The nanobody covered a surface of acyl-CoA thioester hydrolase formed by the N-terminal loop and strand, neighboring strands, short stretches of helix and a proline-rich C-terminal tail. Every structure and effect described here came from computational prediction, and none was measured.

Target sequence: MTSTAIPHSFPIGIDPADIDFMGHVNNASYLKWVQAAVISHWQRLAPADAVASHLWVALKHEITYRKPAFLDDEVIATVLLEKVQGARAFYETIIRRGEDVLAEVRSSWCCLDAETLRPARLTDSVIEHFYPPRD

Starting nanobody sequence: EVQLVESGGGVVQPGGSLRLSCAASGFTIRNQEMYWYRQAAGIERELIASIGDGVATLYVDSVKGRFTISRDNSENTMYLQMNSLRAEDTGLYYCAATLFTGGGYYDFYWGQGTLVTVSS

Computed backbone of the complex, before any changes:
Amino acid sequence: MTSTAIPHSFPIGIDPADIDFMGHVNNASYLKWVQAAVISHWQRLAPADAVASHLWVALKHEITYRKPAFLDDEVIATVLLEKVQGARAFYETIIRRGEDVLAEVRSSWCCLDAETLRPARLTDSVIEHFYPPRD
Amino acid sequence: EVQLVESGGGVVQPGGSLRLSCAASGFTIRNQEMYWYRQAAGIERELIASIGDGVATLYVDSVKGRFTISRDNSENTMYLQMNSLRAEDTGLYYCAATLFTGGGYYDFYWGQGTLVTVSS
């Protein structure tokens, strides 16, 4: 039995270039935000040597768009690691403006060894950094 | 010294409501990621809600629409409003916080827990 992973909140900077001709953030920009937020989660919680020796490749994003975002919005992504299976990690990301949910995202990622660029299984000691200490 | 002290637990009928508080000392909660976890008997603690920078919130599916996490920065206190309580919500409720120290390091703190019992 494992506890739920430690969530991570990541502020989103909206670039004027993200805005389409309709005056809303382009749906493709949400993908950029998700990827930055997930990588930030890794970098914040993982040991520094693991961060230096591993790379991540996104395999799949499933994005459900709920409400549009605008240039002046204060947007935050909240990231939760759902599970790790070998070299793969599965994430949920919720993109919000205040209490409004703008998008809900589920993603899978593959961890690579930074030198060989081949899939690398995460050790249990690294994975444990993503969960509250037992006690 | 960092401390988190939960209060507001008790016995309640199904369908009832409770409001839990988590009073923090030794740090300012304003920008910290904070969490509510719950532990049912024989099960590991599970995340039920989190609140991050600003008003960013996350809820697990089993509590969505029924529970609301919030904080009052002036009182240095986080809250969990629990409505429409069910028997399966019975458990020990913990608040928790991460304090970022930089360079890929953080400290994680638990409160002591407050017991919620939902029974008919």
């Amino acid at each position: 039995m494992t506890s739920t992973a430690i969530p991570h909140s990541f502020p989103i900077g909206i670039d004027p270039a993200d805005i389409d001709f309709m005056g809303h953030v382009n749906n493709a920009s949400y993908l950029k935000w998700v990827q930055a937020a997930v990588i930030s989660h890794w970098q914040r919680l993982a040991p520094a040597d693991a961060v230096a020796s591993h790379l991540w490749v996104a395999l799949k994003h499933e994005i459900t768009y709920r409400k549009p975002a605008f240039l002046d919005d204060e947007v935050i992504a909240t990231v939760l690691l759902e599970k790790v299976q070998g070299a793969r990690a599965f994430y949920e990301t919720i993109i919000r403006r205040g209490e409004d949910v703008l998008a809900e995202v589920r993603s899978s990622w593959c961890c690579l060894d930074a030198e060989t660029l081949r899939p690398a299984r995460l050790t249990d000691s690294v994975i444990e950094h993503f969960y509250p200490p037992r006690d | 010294e960092v401390q988190l002290v939960e209060s507001g637990g008790g016995v309640v009928q199904p369908g009832g409501s409770l409001r839990l508080s988590c009073a923090a000392s030794g740090f300012t909660i304003r920008n910290q990621e904070m969490y509510w976890y719950r532990q049912a008997a024989g099960i590991e603690r599970e995340l039920i809600a989190s609140i991050g920078d600003g008003v960013a919130t996350l809820y697990v599916d089993s509590v969505k629409g029924r529970f609301t996490i919030s904080r009052d920065n002036s009182e240095n206190t986080m809250y969990l409003q629990m409505n429409s309580l069910r028997a399966e919500d019975t458990g020990l409720y913990y608040c928790a916080a991460t304090l970022f120290t930089g360079g890929g390091y953080y400290d994680f703190y638990w409160g002591q827990g407050t017991l919620v019992t939902v029974s008919s």

Residues were numbered sequentially along each chain, without an antibody scheme. In the starting design, CDR1 lay against target residues I6 to S9, CDR2 against target I76 and T78, and CDR3 across target I6, R44, L45 and the tail. The framework also touched both ends of the target chain. Each step was built on, and compared with, the best design so far, called the reference.

The first step, S50Q+Y106N, scored about level with the starting design. In CDR3, Y106 had rested on target I6 and L45 and hydrogen bonded to the backbone of H129, whereas the smaller asparagine bonded to the backbone of target R44. In CDR2, glutamine turned a marginal contact with target P7 into packing and added a hydrogen bond to S9. Gains may have offset losses, and the reference stayed as it was.

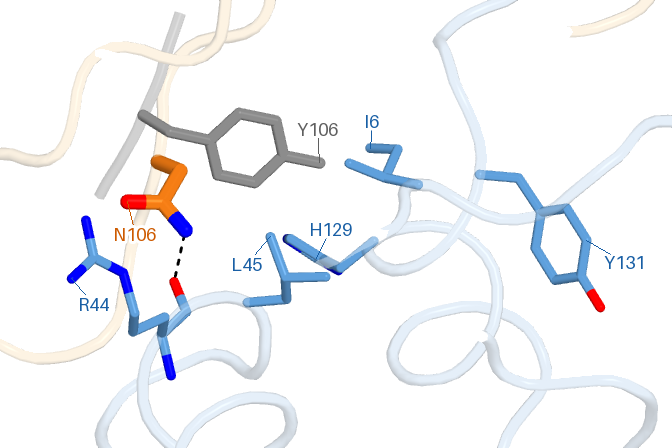
Close-up of Y106N, with the old side chain in gray, the new one in orange and target I6, R44, L45, H129 and Y131 in blue. In every panel, a dashed line is a polar contact in that particular model; the description keeps to bonds found in a majority of the models.

With L58W+Y106H, the modelled interaction became much weaker. A bulky tryptophan replaced the CDR2 leucine lying on target T78, and a smaller, more polar ring replaced the tyrosine on target I6 and L45. The variant could not be placed reliably, so no new contacts were available to explain the loss.

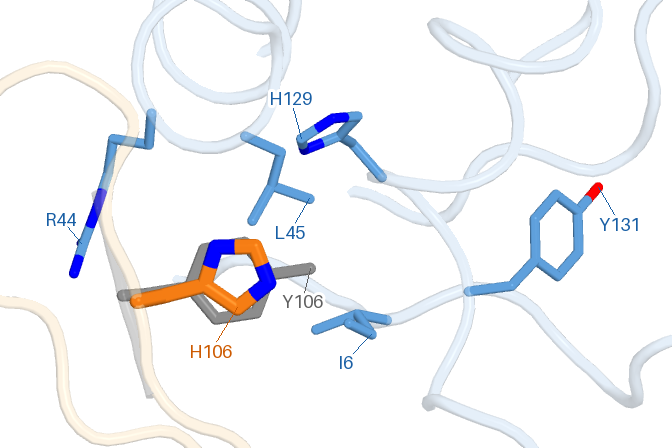
Y106H beside target I6, R44, L45, H129 and Y131.

E33S+F100L scored far below the reference. E33 in CDR1 had lain against target H8 and S9 and bonded to the S9 backbone, while F100 in CDR3 had leaned on target R44. The smaller replacements may have fallen short of these partners, although the predicted complex was too uncertain to show it.

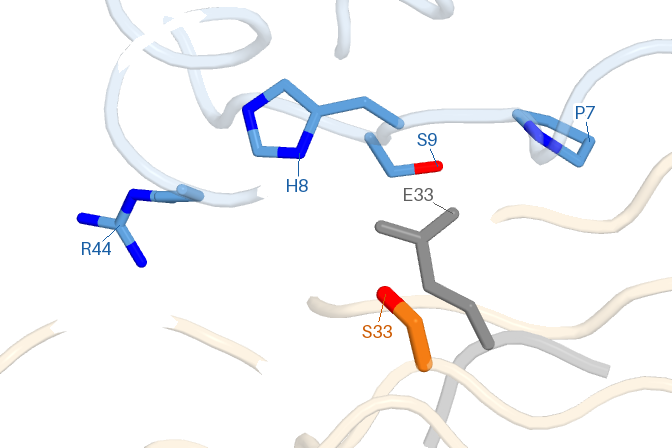
E33S near target P7, H8, S9 and R44.

Combining Y35I+G52E weakened the modelled interaction greatly. The CDR1 change removed a ring that had covered target I6 and P7, and the CDR2 change put a charged side chain where glycine had just grazed target S9. No dependable binding geometry emerged, leaving lost packing and crowding both plausible.

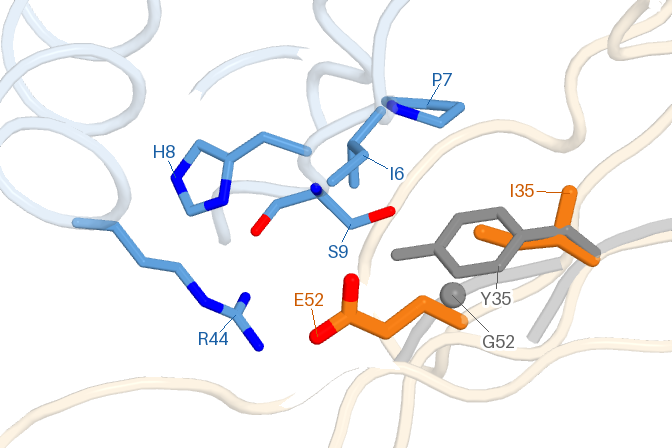
Y35I+G52E laid onto the reference pose, with target I6, P7, H8, S9 and R44.

The next step, E33N+Y35H, scored below the reference. Both CDR1 residues had gripped the target between I6 and S9. Asparagine shortened one and removed its charge, while histidine offered less hydrophobic surface than tyrosine, but where either settled remained unresolved.

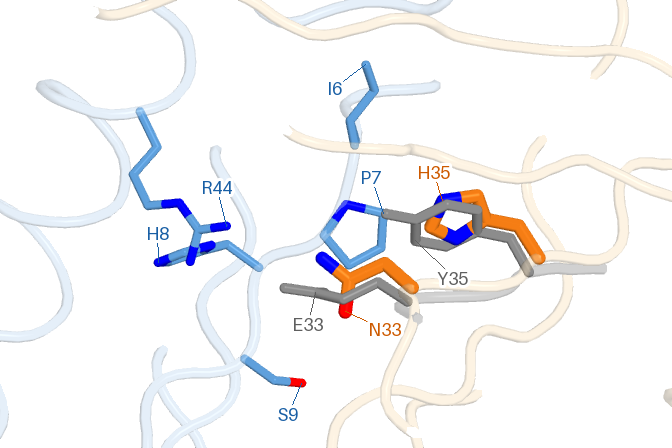
E33N+Y35H alongside target I6, P7, H8, S9 and R44.

Two changes in CDR3, T98Q+Y106M, gave a far weaker modelled interaction. T98 had only brushed target I6, and glutamine lengthened the side chain. Methionine kept position 106 hydrophobic but had no hydroxyl to offer the backbone of target H129. Without a trustworthy model of the complex, the cause stayed open.

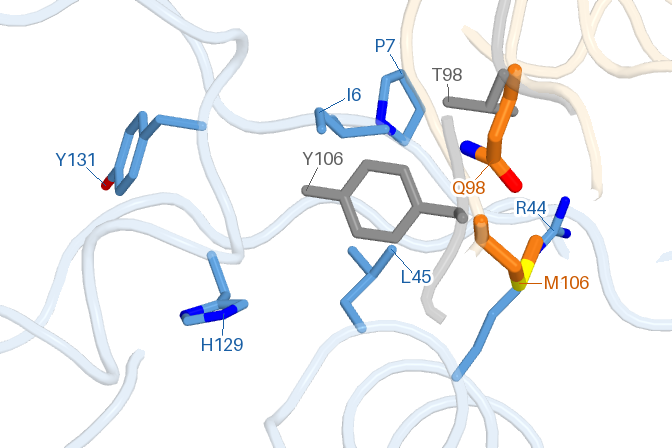
T98Q+Y106M superposed on the reference pose, with target I6, P7, R44, L45, H129 and Y131.

E33D+Y105G scored above the reference and replaced it. Aspartate, one methylene shorter than glutamate, kept the hydrogen bond to the backbone of target S9 and added one to H8, against which binder F100 now also packed. Position 105 in CDR3 scarcely met target R44 before or after. The contacts suggested that the shorter acid fitted the histidine better, though neither change was tested alone.

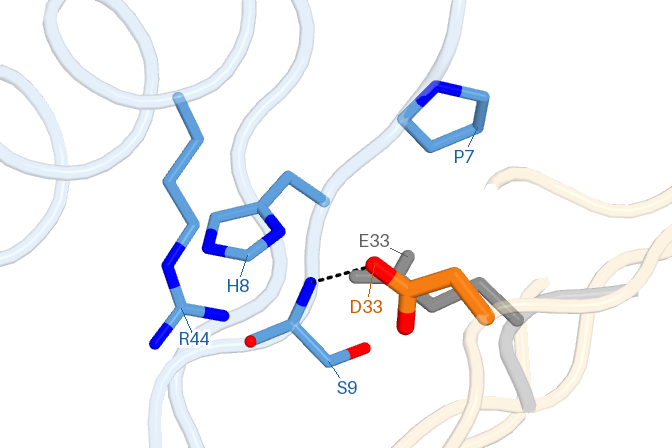
E33D with target P7, H8, S9 and R44.

After V55N+F108M, the modelled interaction grew stronger, and both changes were carried forward. In CDR2, asparagine gave up valine's contact with target G98, while in CDR3 methionine covered target I6, P132 and P133 as phenylalanine had. The backbones of binder D53 and G105 gained hydrogen bonds to target S9 and R44, respectively, and binder W110 lost its bond to target P133. The benefit may therefore have come indirectly, from a resettling of the loops.

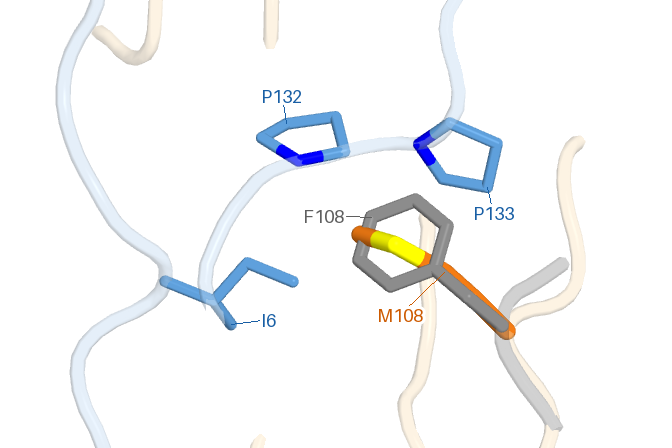
F108M against target I6, P132 and P133.

T98S+F100Y fell below this new reference. T98 had touched target H8, and F100 had nestled among target H8, R44 and L45. In the variant the nanobody shifted: the tyrosine found no stable partner, S98 and D33 bonded to target R44, and binder Y106 lost its packing on target I6 and L45. The new polar contacts apparently did not repay the lost hydrophobic ones.

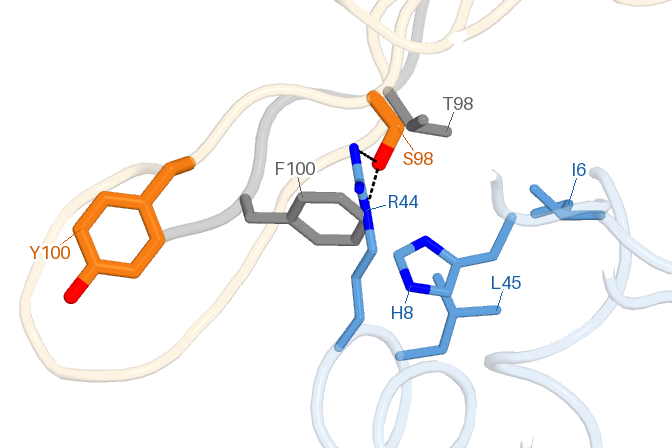
T98S+F100Y among target I6, H8, R44 and L45.

For Y35F+G54T, the modelled interaction was much weaker. By now Y35 hydrogen bonded to target H8 and the P7 backbone as well as packing on I6 and P7, and phenylalanine lacked the hydroxyl for such bonds. G54 in CDR2 had lain at the fringe of target E74 and I76, where threonine might have strained the loop. The variant had no reliable placement, and either change could have been responsible.

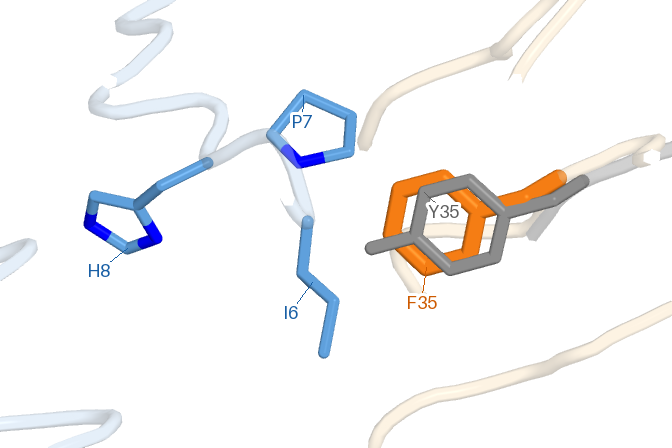
Y35F next to target I6, P7 and H8.

D53L+M108F strengthened the modelled interaction and became the reference. In CDR2, D53 had held a negative charge close to target E74 while resting on the nonpolar P11 and I76. Leucine removed that charge, kept the backbone hydrogen bond to target S9 and extended the packing to S9 and F10. Position 108 returned to phenylalanine with the same partners, and framework E44 and L47 gained contacts along target T2 to T4. Leucine's better chemical match was a likely contributor, although the step did not isolate it.

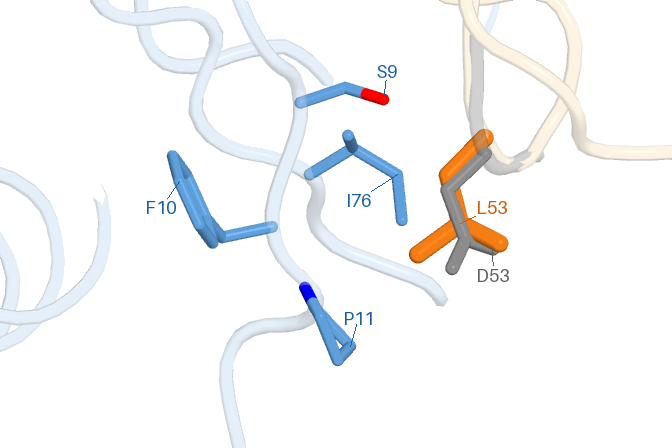
D53L facing target S9, F10, P11 and I76.

Y35R+T57S scored below the reference. Arginine still lay against target P7 but gave up the tyrosine's packing on I6 and its hydrogen bond to the P7 backbone, and nearby binder D33 lost its hold on target H8. Position 57 in CDR2 only skimmed target R96 with either side chain. The contacts thus pointed to a loosened CDR1, without excluding a cost from the serine.

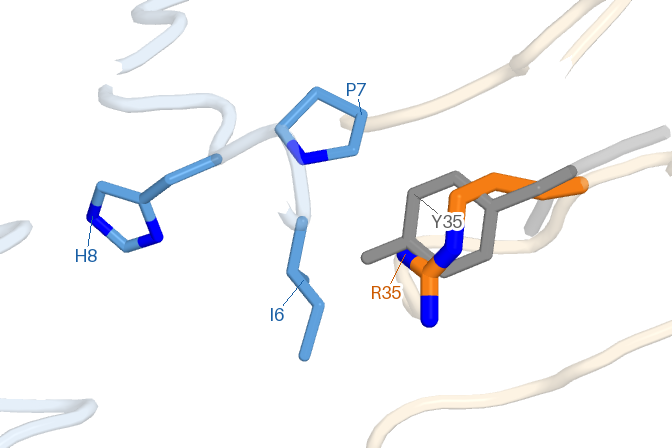
Y35R beside target I6, P7 and H8.

R30K+L58F left the modelled interaction essentially unchanged and was not retained. Neither basic residue at CDR1 position 30 made lasting contact with the target. At position 58, phenylalanine traded target T78 for L80, E92 and I94, seemingly an even exchange of one packing site for another.

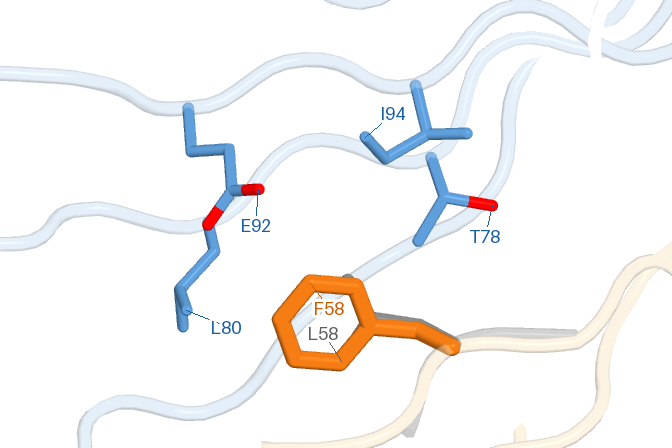
L58F with target T78, L80, E92 and I94.

With Y35R+G52D, the modelled interaction weakened sharply. Arginine again replaced the ring on target I6 and P7, this time alongside an acid in place of the glycine bordering target S9. The drop was larger than with Y35R+T57S, hinting that position 52 had little room for a charged side chain, but the predicted arrangement was too doubtful to confirm this.

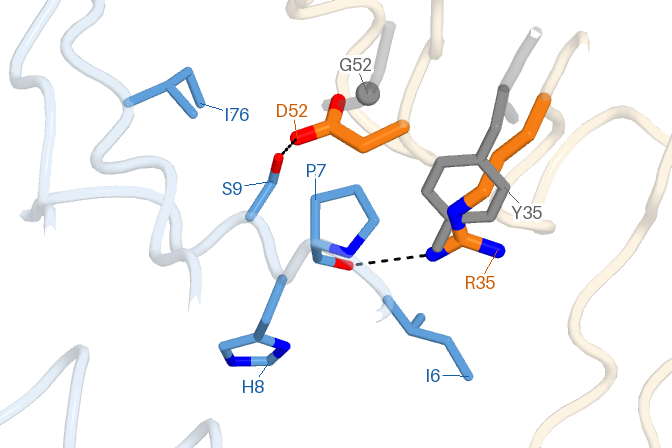
Y35R+G52D near target I6, P7, H8, S9 and I76.

The step D33Q+T98Q came out far below the reference. Glutamine at position 33 kept the bond to the backbone of target S9 but lost aspartate's hydrogen bonds to the H8 and S9 side chains. Q98 added packing on target I6 and a bond to H8, while framework E44 and L47 lost contacts along target T2 to T4. Two longer side chains may have crowded the target's N-terminal segment, although the contacts only partly explained so large a loss.

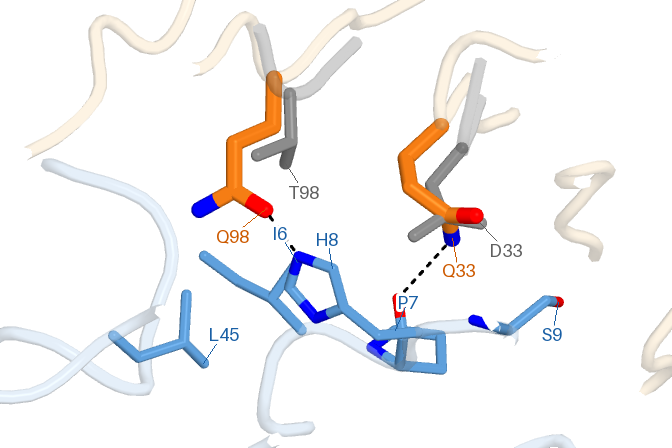
D33Q+T98Q among target I6, P7, H8, S9 and L45.

D33Y+Y35R made the modelled interaction much weaker. A bulky ring replaced the small acid bonded to target H8 and S9, and a flexible cation replaced the tyrosine on target I6 and P7. Disturbing both CDR1 anchors at once was a plausible cause, though no credible placement was obtained to check it.

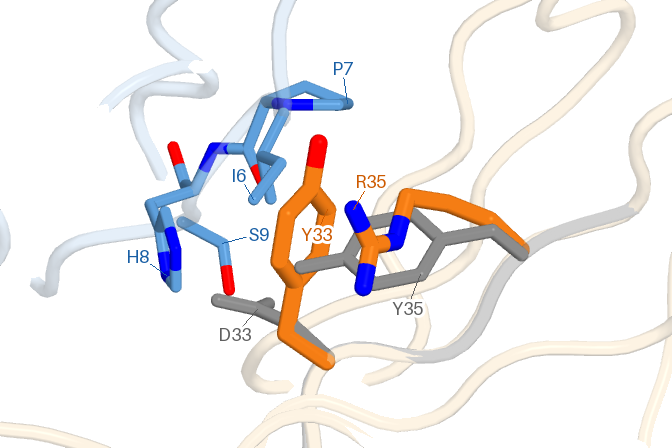
D33Y+Y35R overlaid on the reference pose, with target I6, P7, H8 and S9.

L53R+A56G scored far below the reference. Arginine touched target P11 and bonded to the S9 backbone, but it lost leucine's packing on S9, F10 and I76 and brought a positive charge close to target R44. Glycine at CDR2 position 56 all but lost alanine's contact with target I76, and binder D33 came away from target H8. Charge repulsion and the uncovering of a nonpolar patch may both have contributed.

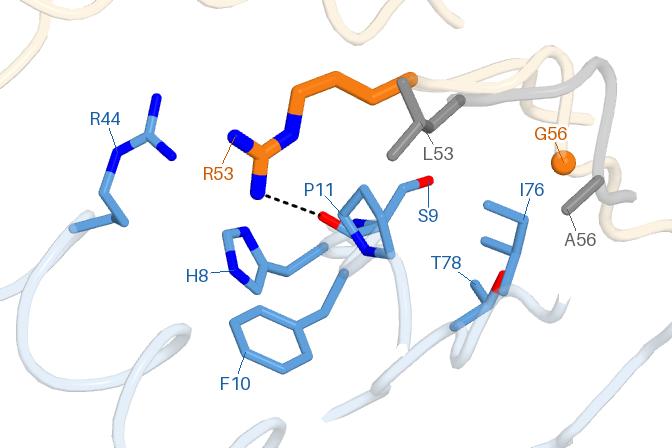
L53R+A56G facing target H8, S9, F10, P11, R44, I76 and T78.

The best design of the series was the one produced by D53L+M108F. It differed from the start by E33D+D53L+V55N+Y105G and scored far above it, with a confidently predicted interface.

Final nanobody sequence: EVQLVESGGGVVQPGGSLRLSCAASGFTIRNQDMYWYRQAAGIERELIASIGLGNATLYVDSVKGRFTISRDNSENTMYLQMNSLRAEDTGLYYCAATLFTGGGGYDFYWGQGTLVTVSS

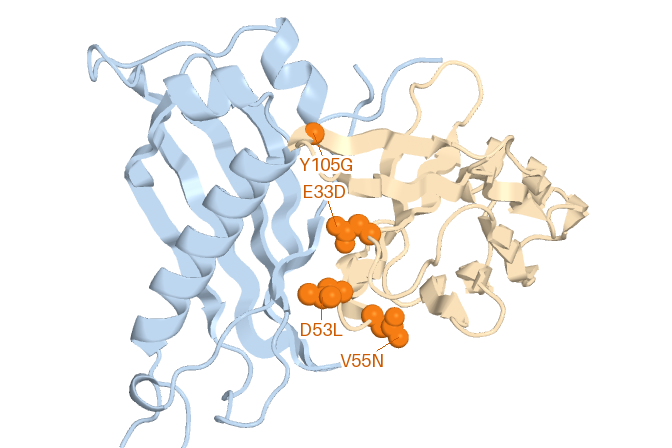
The whole final complex, with the target in pale blue, the nanobody in pale orange and the side chains that differ from the start as orange spheres.

Taken together, the predictions favored a binder that held target I6 to S9 closely and covered the nonpolar patches on either side. In CDR1, this meant a short acid at position 33, bonded to target H8 and S9, and a tyrosine at position 35, packed on target I6 and P7 and bonded to the P7 backbone. In CDR2, it meant a hydrophobic residue at position 53 over target F10, P11 and I76, supported by alanine at 56, with leucine or phenylalanine at 58. In CDR3, T98 and F100 met target H8, F100 also reached target R44 and L45, Y106 spanned target I6, L45 and H129, and phenylalanine or methionine at 108 covered target I6, P132 and P133. Framework E44 and L47 held the target's N-terminus, while Y37, R45 and W110 held its tail.

Because the changes came in pairs, the features to avoid were inferred rather than isolated. Every variant that replaced binder Y35, T98 or F100 scored lower, as did those that added a side chain to binder G52 or G54. Charge of either sign appeared ill suited to position 53, where an acid approached target E74 and a base approached target R44. The predictions generally favored preserving hydrophobic packing over exchanging it for additional polar contacts.